# Side-chain swaps in a minibinder for ubiquitinyl hydrolase 1

The target is ubiquitinyl hydrolase 1 from Strongyloidoidea.

Target sequence: MGPPTPNTPSNSGFKFYHERQKKQLCLLHALNNLFQAPRFSKNDLDRLCEQMDKSAWWNAHRSFIGLGDYDANVLMAAVDKFGYTCTWFDRRSDPKIIQHEKIFGYIFNVPSESFFPFIKKRHWLSVIRFNGNQFVNLDSKLSYPQRVNNFNQFAEDLLTNGNTLILIHKREDVCI

Starting binder sequence: MDSDLTPQERAYLYELRRLIRRNVRKQAELRRKNGGKPLSAKAMDRFMRGVRKEQEELRKKYFS

Computed backbone of the complex, before any changes:
């Protein structure tokens, strides 16, 4: 048995589809990593933005103002295509209340580094559950998928710092 | 994947984009009324439940 890398689940017998971020397309990568397949192209997401300002999504990304509003609406429209919806998890709630068996995937919105310190840049990443009660971080900034050893602590740490958790689940399911 | 969009798909996407733009404007208005501060998770979830309903109804109009 060769030594596994400590940050990959390859020794679990599972392989994950993982897009690495090469540009500022983190929502696209989070969606494809969530669905474990190249379900969306940049063009697919651009079609969800206003036609007359085809760069509106990218212009908002560059300005970093209002980007989350477009991203959240685009995220919901994208997962709706496959029968899923979004629930915003109250950051004051204990992640232990999550009914994990009803969750397709977990989307986090976290801070990202910005060249200009006054610009508050955000980043989308996805986590999925596999093999019953194991979790993998599929963040496109990572070189490889990384196991999340304690999901509740991981989520609690992010939520305590003011970040966002969105639960992706089927429309008919109540997941909290 | 790669697609030649049908006229039905084009019409759906056209309406969906307009719906998204309208809801982004509503979110900005809600933030302004909240002193410019981000909405709480509960307020955001309540707003997005309305968005979900509108998007689902639109999809059913074109693809049910």
């Amino acid at each position: 048995m060769g030594p596994p890398t400590p940050n990959t689940p390859s020794n679990s017998g599972f392989k994950f589809y993982h897009e690495r971020q090469k540009k500022q397309l983190c929502l696209l990568h989070a969606l494809n990593n969530l669905f474990q397949a190249p379900r969306f192209s940049k063009n697919d997401l651009d079609r969800l933005c206003e036609q007359m300002d085809k760069s509106a999504w990218w212009n908002a990304h560059r300005s970093f103002i209002g980007l989350g509003d477009y991203d959240a609406n685009v995220l919901m429209a994208a997962v709706d295509k496959f029968g899923y919806t979004c629930t915003w998890f109250d950051r004051r709630s204990d992640p232990k209340i999550i009914q994990h068996e009803k969750i397709f995937g977990y989307i986090f919105n976290v801070p990202s580094e910005s060249f200009f310190p006054f610009i508050k840049k955000r980043h989308w990443l996805s986590v999925i559950r596999f093999n019953g009660n194991q979790f993998v971080n599929l963040d496109s900034k990572l070189s490889y998928p990384q196991r999340v050893n304690n999901f509740n602590q991981f989520a609690e740490d992010l939520l305590t710092n003011g970040n966002t958790l969105i639960l992706i689940h089927k429309r008919e399911d109540v997941c909290i | 994947m790669d697609s030649d969009l049908t006229p039905q798909e084009r019409a759906y996407l056209y309406e969906l984009r307009r719906l998204i733009r309208r809801n982004v404007r509503k979110q900005a208005e809600l933030r302004r009324k909240n002193g410019g501060k981000p909405l709480s998770a509960k307020a955001m979830d309540r707003f997005m439940r309305g968005v979900r309903k509108e998007q689902e109804e639109l999809r059913k109009k074109y693809f049910s």

All structures and binding effects described here, however plausible, are computed predictions rather than measurements.

## Y12F

What happens when the binder's Tyr12, a first-helix residue with no steady target contact, becomes phenylalanine? The swap is strongly disfavored by the calculation, and the starting design remains the current lead. Removing just a hydroxyl leaves the binder with no reliably modelled position on the target. The contacts do not explain why.

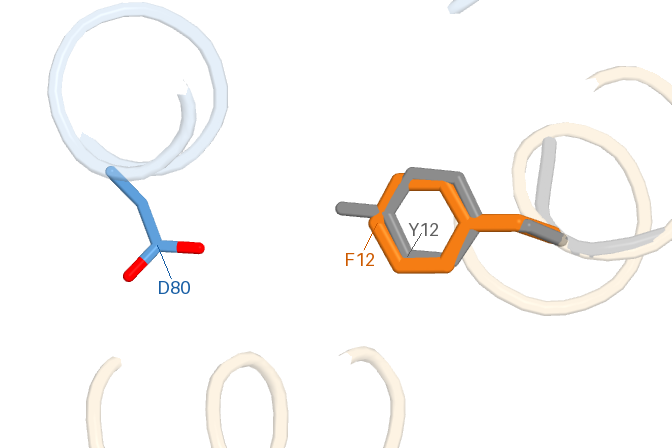
Y12F laid onto the earlier design's pose near target Asp80, with the old side chain gray, the new one orange and the target blue. Only one of the repeated predictions is pictured each time, with dashes for its possible hydrogen bonds; a bond that most other predictions lack is treated as absent in the text.

## V51F

How does phenylalanine fare in place of Val51, which sits in the binder's second helix and only grazes target Asn73? The variant is predicted to bind more tightly and becomes the current lead. Phe51 rests against target Asn73 and Met76, so the ring probably fills space that valine was too short to reach. Nearby, binder Gln55 moves its hydrogen bond from the backbone of target Ala77 to Asp80.

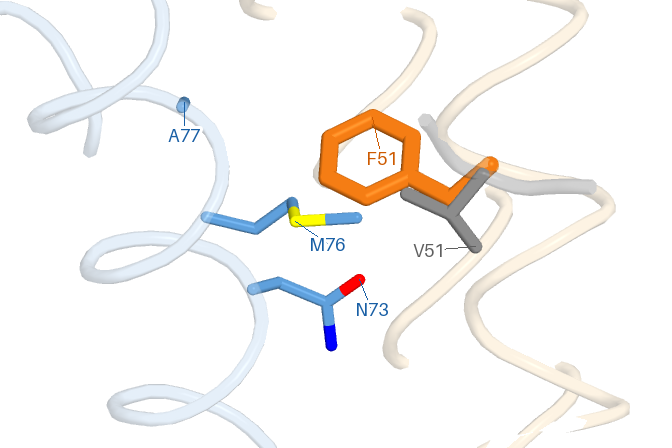
V51F with target Asn73, Met76 and Ala77.

## D45N

Does charge matter at second-helix Asp45, which lies against target Trp88 and hydrogen-bonds to its backbone? Changing it to asparagine is predicted to be highly beneficial, and this variant takes over as the current lead. Asn45 makes the same contacts, so the gain may come from the chemistry itself. A neutral amide is cheaper to shield from water than a carboxylate, and it can both donate and accept hydrogen bonds at the edge of a target strand.

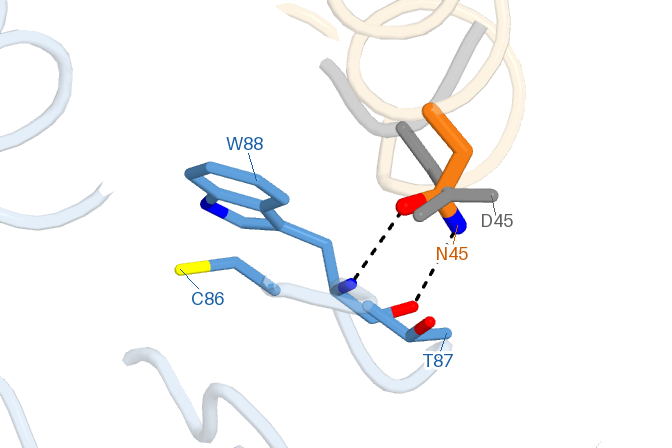
D45N with target Cys86, Thr87 and Trp88.

## R21K/M48F/Q55L

What comes of changing both binder helices at once? In the first, Arg21 only brushes target Trp57. In the second, Met48 lies against target Met76 and Trp88, while Gln55 touches Asp80 and hydrogen-bonds to the Met76 backbone.

The calculation favors the combination, and all three swaps pass into the current lead. Lys21 forms a salt bridge with target Glu50, Phe48 spreads across Ala72, Asn73, Met76 and Trp88, and Leu55 meets Met76 and Asp80. Fuller nonpolar cover around target Met76 is a plausible reason, though no single swap can be credited.

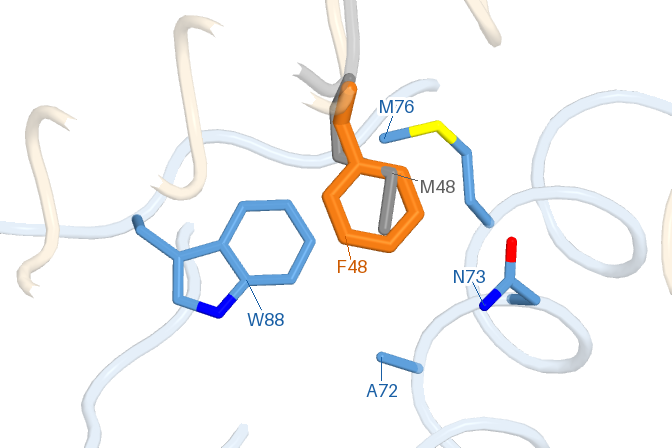
M48F with target Ala72, Asn73, Met76 and Trp88.

## A41L

How does leucine compare with the binder's Ala41, whose methyl group meets target Trp88 and Asp90 from the second helix? This variant is predicted to bind far more weakly and is dropped. Leu41 keeps those neighbors and reaches target Arg91, but binder Leu55 loses Met76 and binder Arg52 loses its hydrogen bond to the Arg171 backbone. The bulkier side chain may wedge this end of the helix against a charged loop and unsettle contacts farther along.

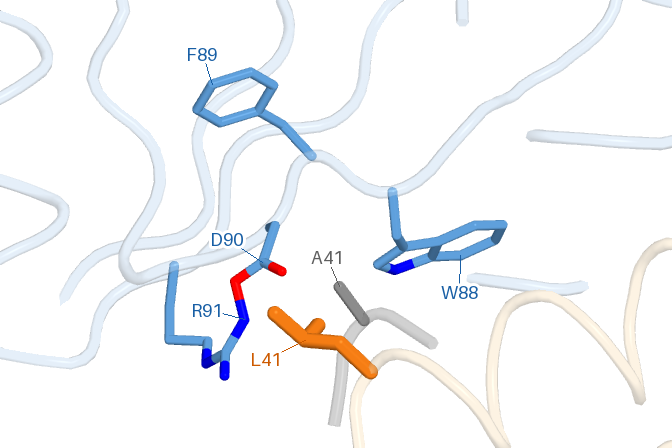
A41L with target Trp88, Phe89, Asp90 and Arg91.

## E56Q

What about removing the charge from Glu56, a second-helix residue with no lasting target contact? The swap is predicted to be neutral, and the current lead stands. Gln56 also stays clear of the target, which probably explains why this acid-to-amide change matters so much less than the one at binder position 45.

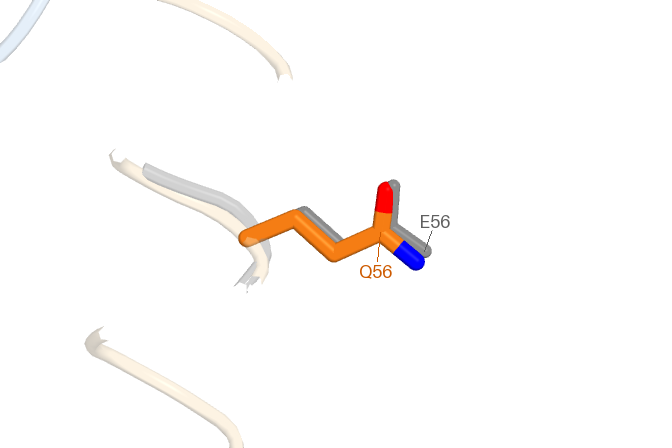
E56Q, with no target residue close enough to be drawn.

## M1S/R52A/E56Q

What if E56Q is joined by swaps at binder Met1 and Arg52? The terminal Met1 touches target Asn43. Arg52, in the second helix, lies along target Met76 and Thr85 and hydrogen-bonds to Thr85 and the Arg171 backbone.

The variant is predicted to bind about as tightly as the current lead and is not kept. Ala52 has only slight contact with its old neighbors, while the Ser1 backbone hydrogen-bonds to target Arg47. The arginine's bonds appear dispensable, unless the accompanying swaps make up for them.

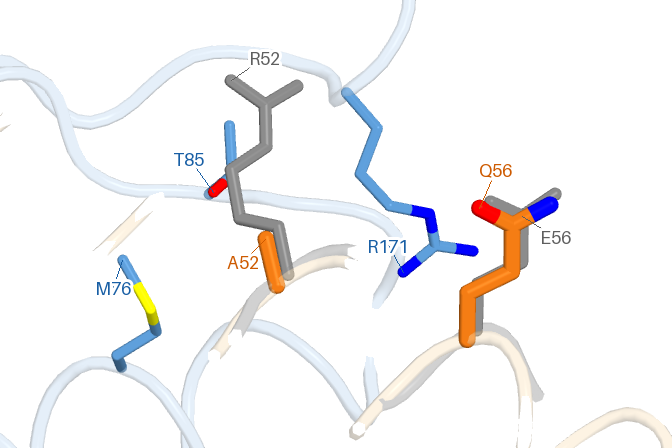
R52A and E56Q with target Met76, Thr85 and Arg171.

## Q27Y

How does tyrosine do in place of first-helix Gln27, which lies against target Asp69 and hydrogen-bonds to both Asp69 and Asn73? It is disfavored by the calculation, so glutamine stays. Tyr27 keeps the bond to Asp69 and reaches target Tyr70, but gives up the bond to Asn73. A flexible amide probably bridges these polar side chains better than a rigid ring can.

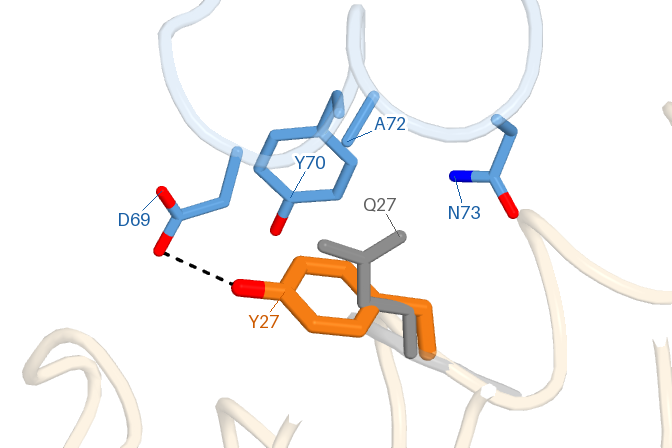
Q27Y with target Asp69, Tyr70, Ala72 and Asn73.

## V24L/Q27M/E56Q

And if binder Gln27, with its bonds to target Asp69 and Asn73, becomes methionine, alongside V24L and the outlying E56Q? Val24 sits one helical turn away, against target Asp69, Tyr70 and Asn73.

The set is predicted to be deleterious and is discarded. Leu24 keeps valine's partners and Gln56 stays out of contact, while Met27 touches Asp69 without hydrogen bonding. The missing bond to Asn73 echoes Q27Y and makes position 27 the likeliest cause, though this trial does not isolate it.

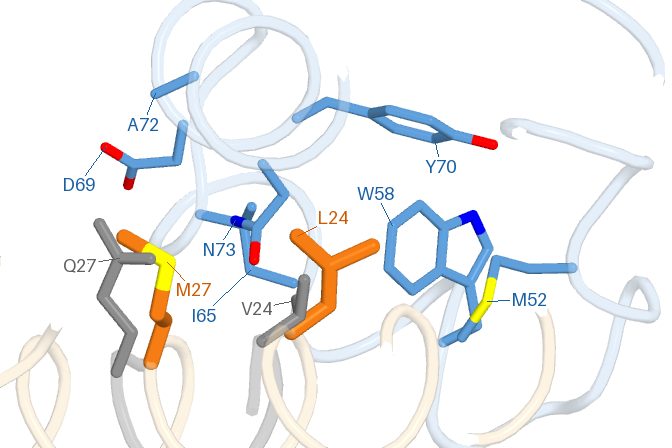
V24L and Q27M with nearby target residues including Asp69, Tyr70 and Asn73.

## Y14K

What does lysine do in place of Tyr14, a first-helix residue that does not steadily touch the target? The calculation is indifferent, and the current lead is unchanged. Lys14 finds no target partner either. The salt bridge from binder Lys21 to target Glu50 disappears at no evident cost, hinting that it contributes little.

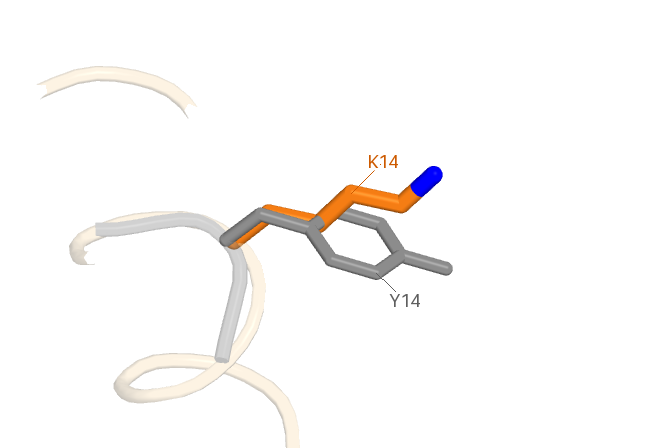
Y14K, with no target residue near enough to show.

## R17A/V24L/K42E

How does V24L fare in the company of R17A and K42E? In the binder's first helix, Arg17 lies against target Glu50, and Val24 against Asp69, Tyr70 and Asn73. Lys42, in the second, has no steady contact.

Together the swaps are predicted to be neutral, and none is adopted. Ala17 meets target Gln51 and Met52, Leu24 trades Asn73 for Trp57, and Glu42 stays unengaged. Binder Asp4 gains a salt bridge with target Arg47 as binder Lys21 loses its own, so gains and losses may cancel. Leucine seems tolerable at position 24, which adds to the suspicion against Q27M.

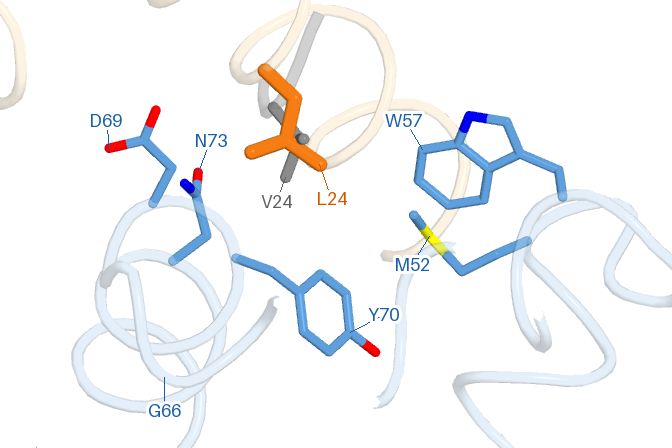
V24L with target residues including Trp57, Asp69, Tyr70 and Asn73.

## M1Y/R17M/N45Y

What follows when binder Met1 and Asn45 become tyrosines and Arg17 becomes methionine? Met1 touches target Asn43, Arg17 rests on Glu50, and Asn45 lies against Trp88 and bonds to its backbone.

The result is predicted to bind much more weakly and is set aside. The binder shifts on the target, with Tyr1 against Arg47, Met17 against Leu48 and Met52, and Tyr45 holding no steady contact. Binder Leu16 and Ile20 both leave target Leu48. Losing the link to Trp88 is a plausible cause, since positions 1 and 17 tolerate other changes, but the blame cannot be assigned with certainty.

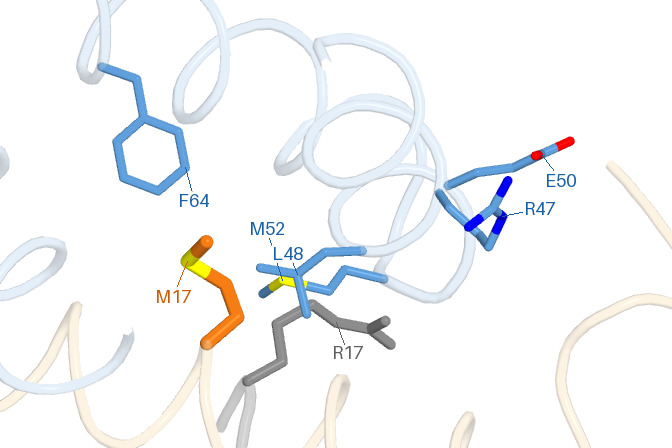
R17M with target Arg47, Leu48, Glu50, Met52 and Phe64.

## D2I/L5F/I20K

What is the effect of changing the binder's opening loop together with Ile20 in its first helix? Asp2 and Leu5 only skim target Arg47, while Ile20 nestles among Leu48, Tyr70 and Ala77.

The variant is predicted to bind more weakly, so the current lead holds. Ile2 makes no steady contact, and Phe5 settles against Arg47. Lys20 hydrogen-bonds to the backbone of target Leu48 and lies among Leu48, Asn73 and Val74. Placing a charge in this largely nonpolar patch may cost more than the new bond returns, although the loop swaps could also contribute.

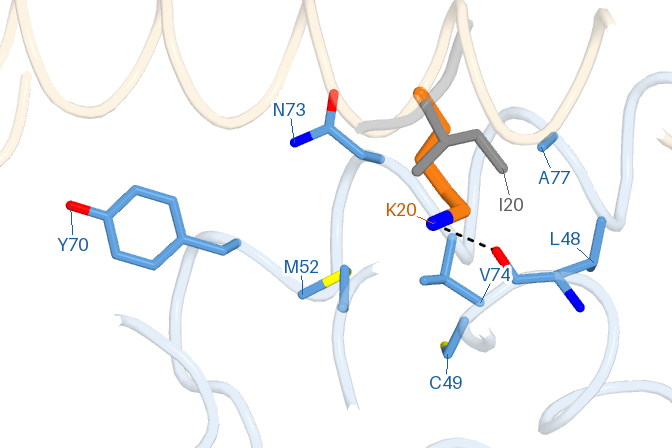
I20K with target residues including Leu48, Tyr70, Asn73, Val74 and Ala77.

## P38E

What happens if Pro38, which has no steady target contact from the loop between the binder's helices, becomes glutamate? The swap is predicted to be neutral and is not carried forward. Glu38 does form a salt bridge with target Arg91, but at the rim of the interface, water probably competes too well for such a pair to add much.

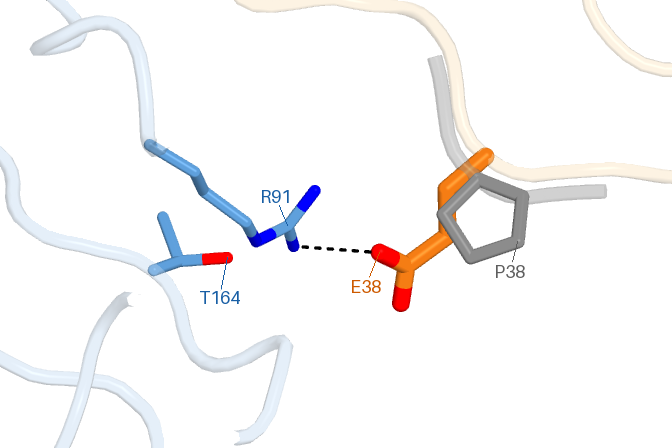
P38E with target Arg91 and Thr164.

## R17A

What does R17A do alone, removing the first-helix side chain that rests on target Glu50? The calculation shows no clear preference, and arginine stays. Ala17 sits against target Gln51 and Met52, and binder Lys21 again loses its salt bridge to Glu50. The Glu50 loop seems to accept different arrangements about equally well.

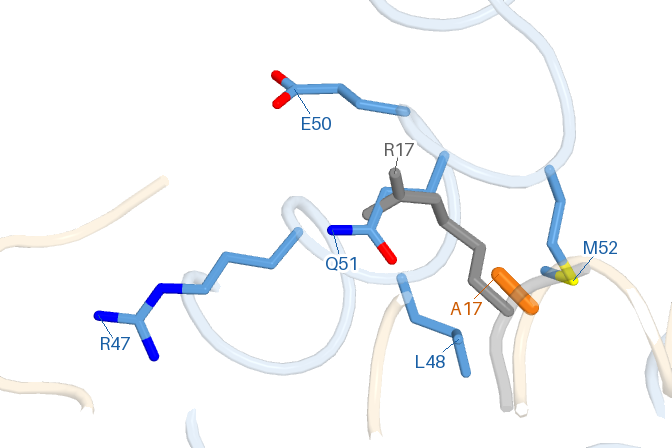
R17A with target Arg47, Leu48, Glu50, Gln51 and Met52.

## M1S

How does M1S fare by itself, shortening the terminal binder residue that touches target Asn43? It is predicted to bind about as tightly as the current lead, which is retained. Ser1 only grazes target Arg47, and binder Arg17 and Lys21 both let go of Glu50. The chain's tip is probably too mobile to contribute much.

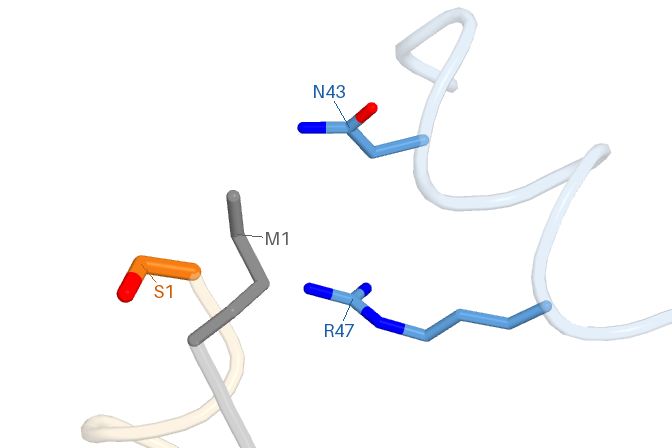
M1S with target Asn43 and Arg47.

## The final design

The best design overall carries R21K/D45N/M48F/V51F/Q55L. It is predicted to bind far more tightly than the starting design, with a confidently modelled interface.

Final binder sequence: MDSDLTPQERAYLYELRRLIKRNVRKQAELRRKNGGKPLSAKAMNRFFRGFRKELEELRKKYFS

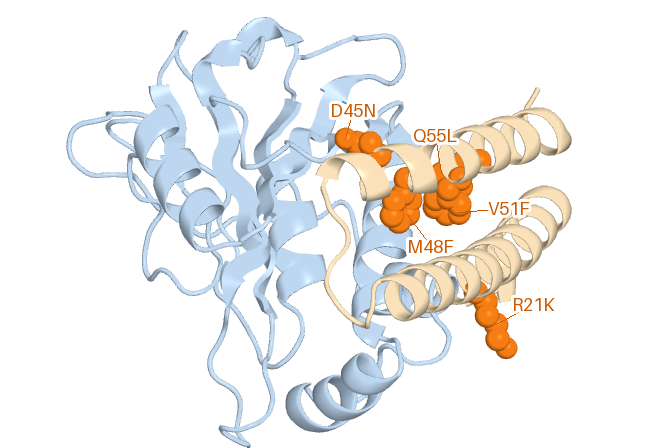
The final complex, with the target pale blue, the binder pale orange and the side chains that differ from the start as orange spheres.

## What does this target want from a binder?

The predictions favor a second helix that covers target Asn73, Met76 and Trp88 with large nonpolar side chains. Binder Phe51 has support from a single swap, while Phe48 and Leu55 have it only as part of a group. At the Trp88 backbone, binder position 45 does much better with a compact, neutral amide than with an acid, and position 41 does much better with alanine than with leucine.

On the first helix, the calculation favors nonpolar Ile20 against target Leu48, Tyr70 and Ala77, a modest aliphatic residue at position 24, and Gln27 bridging target Asp69 and Asn73. Binder Arg31 pairs with Asp69 but was never varied. Binder Tyr12 is best kept, although its role is unexplained.

The changes to avoid, by these predictions, are extra bulk at binder position 41, loss of the amide at 27 and, on evidence from combined swaps, a ring at 45 or a charge at 20. Binder positions 1, 14, 17, 38 and 56 tolerate change, and salt bridges at the rim, to target Glu50 or Arg91, bring little predicted benefit.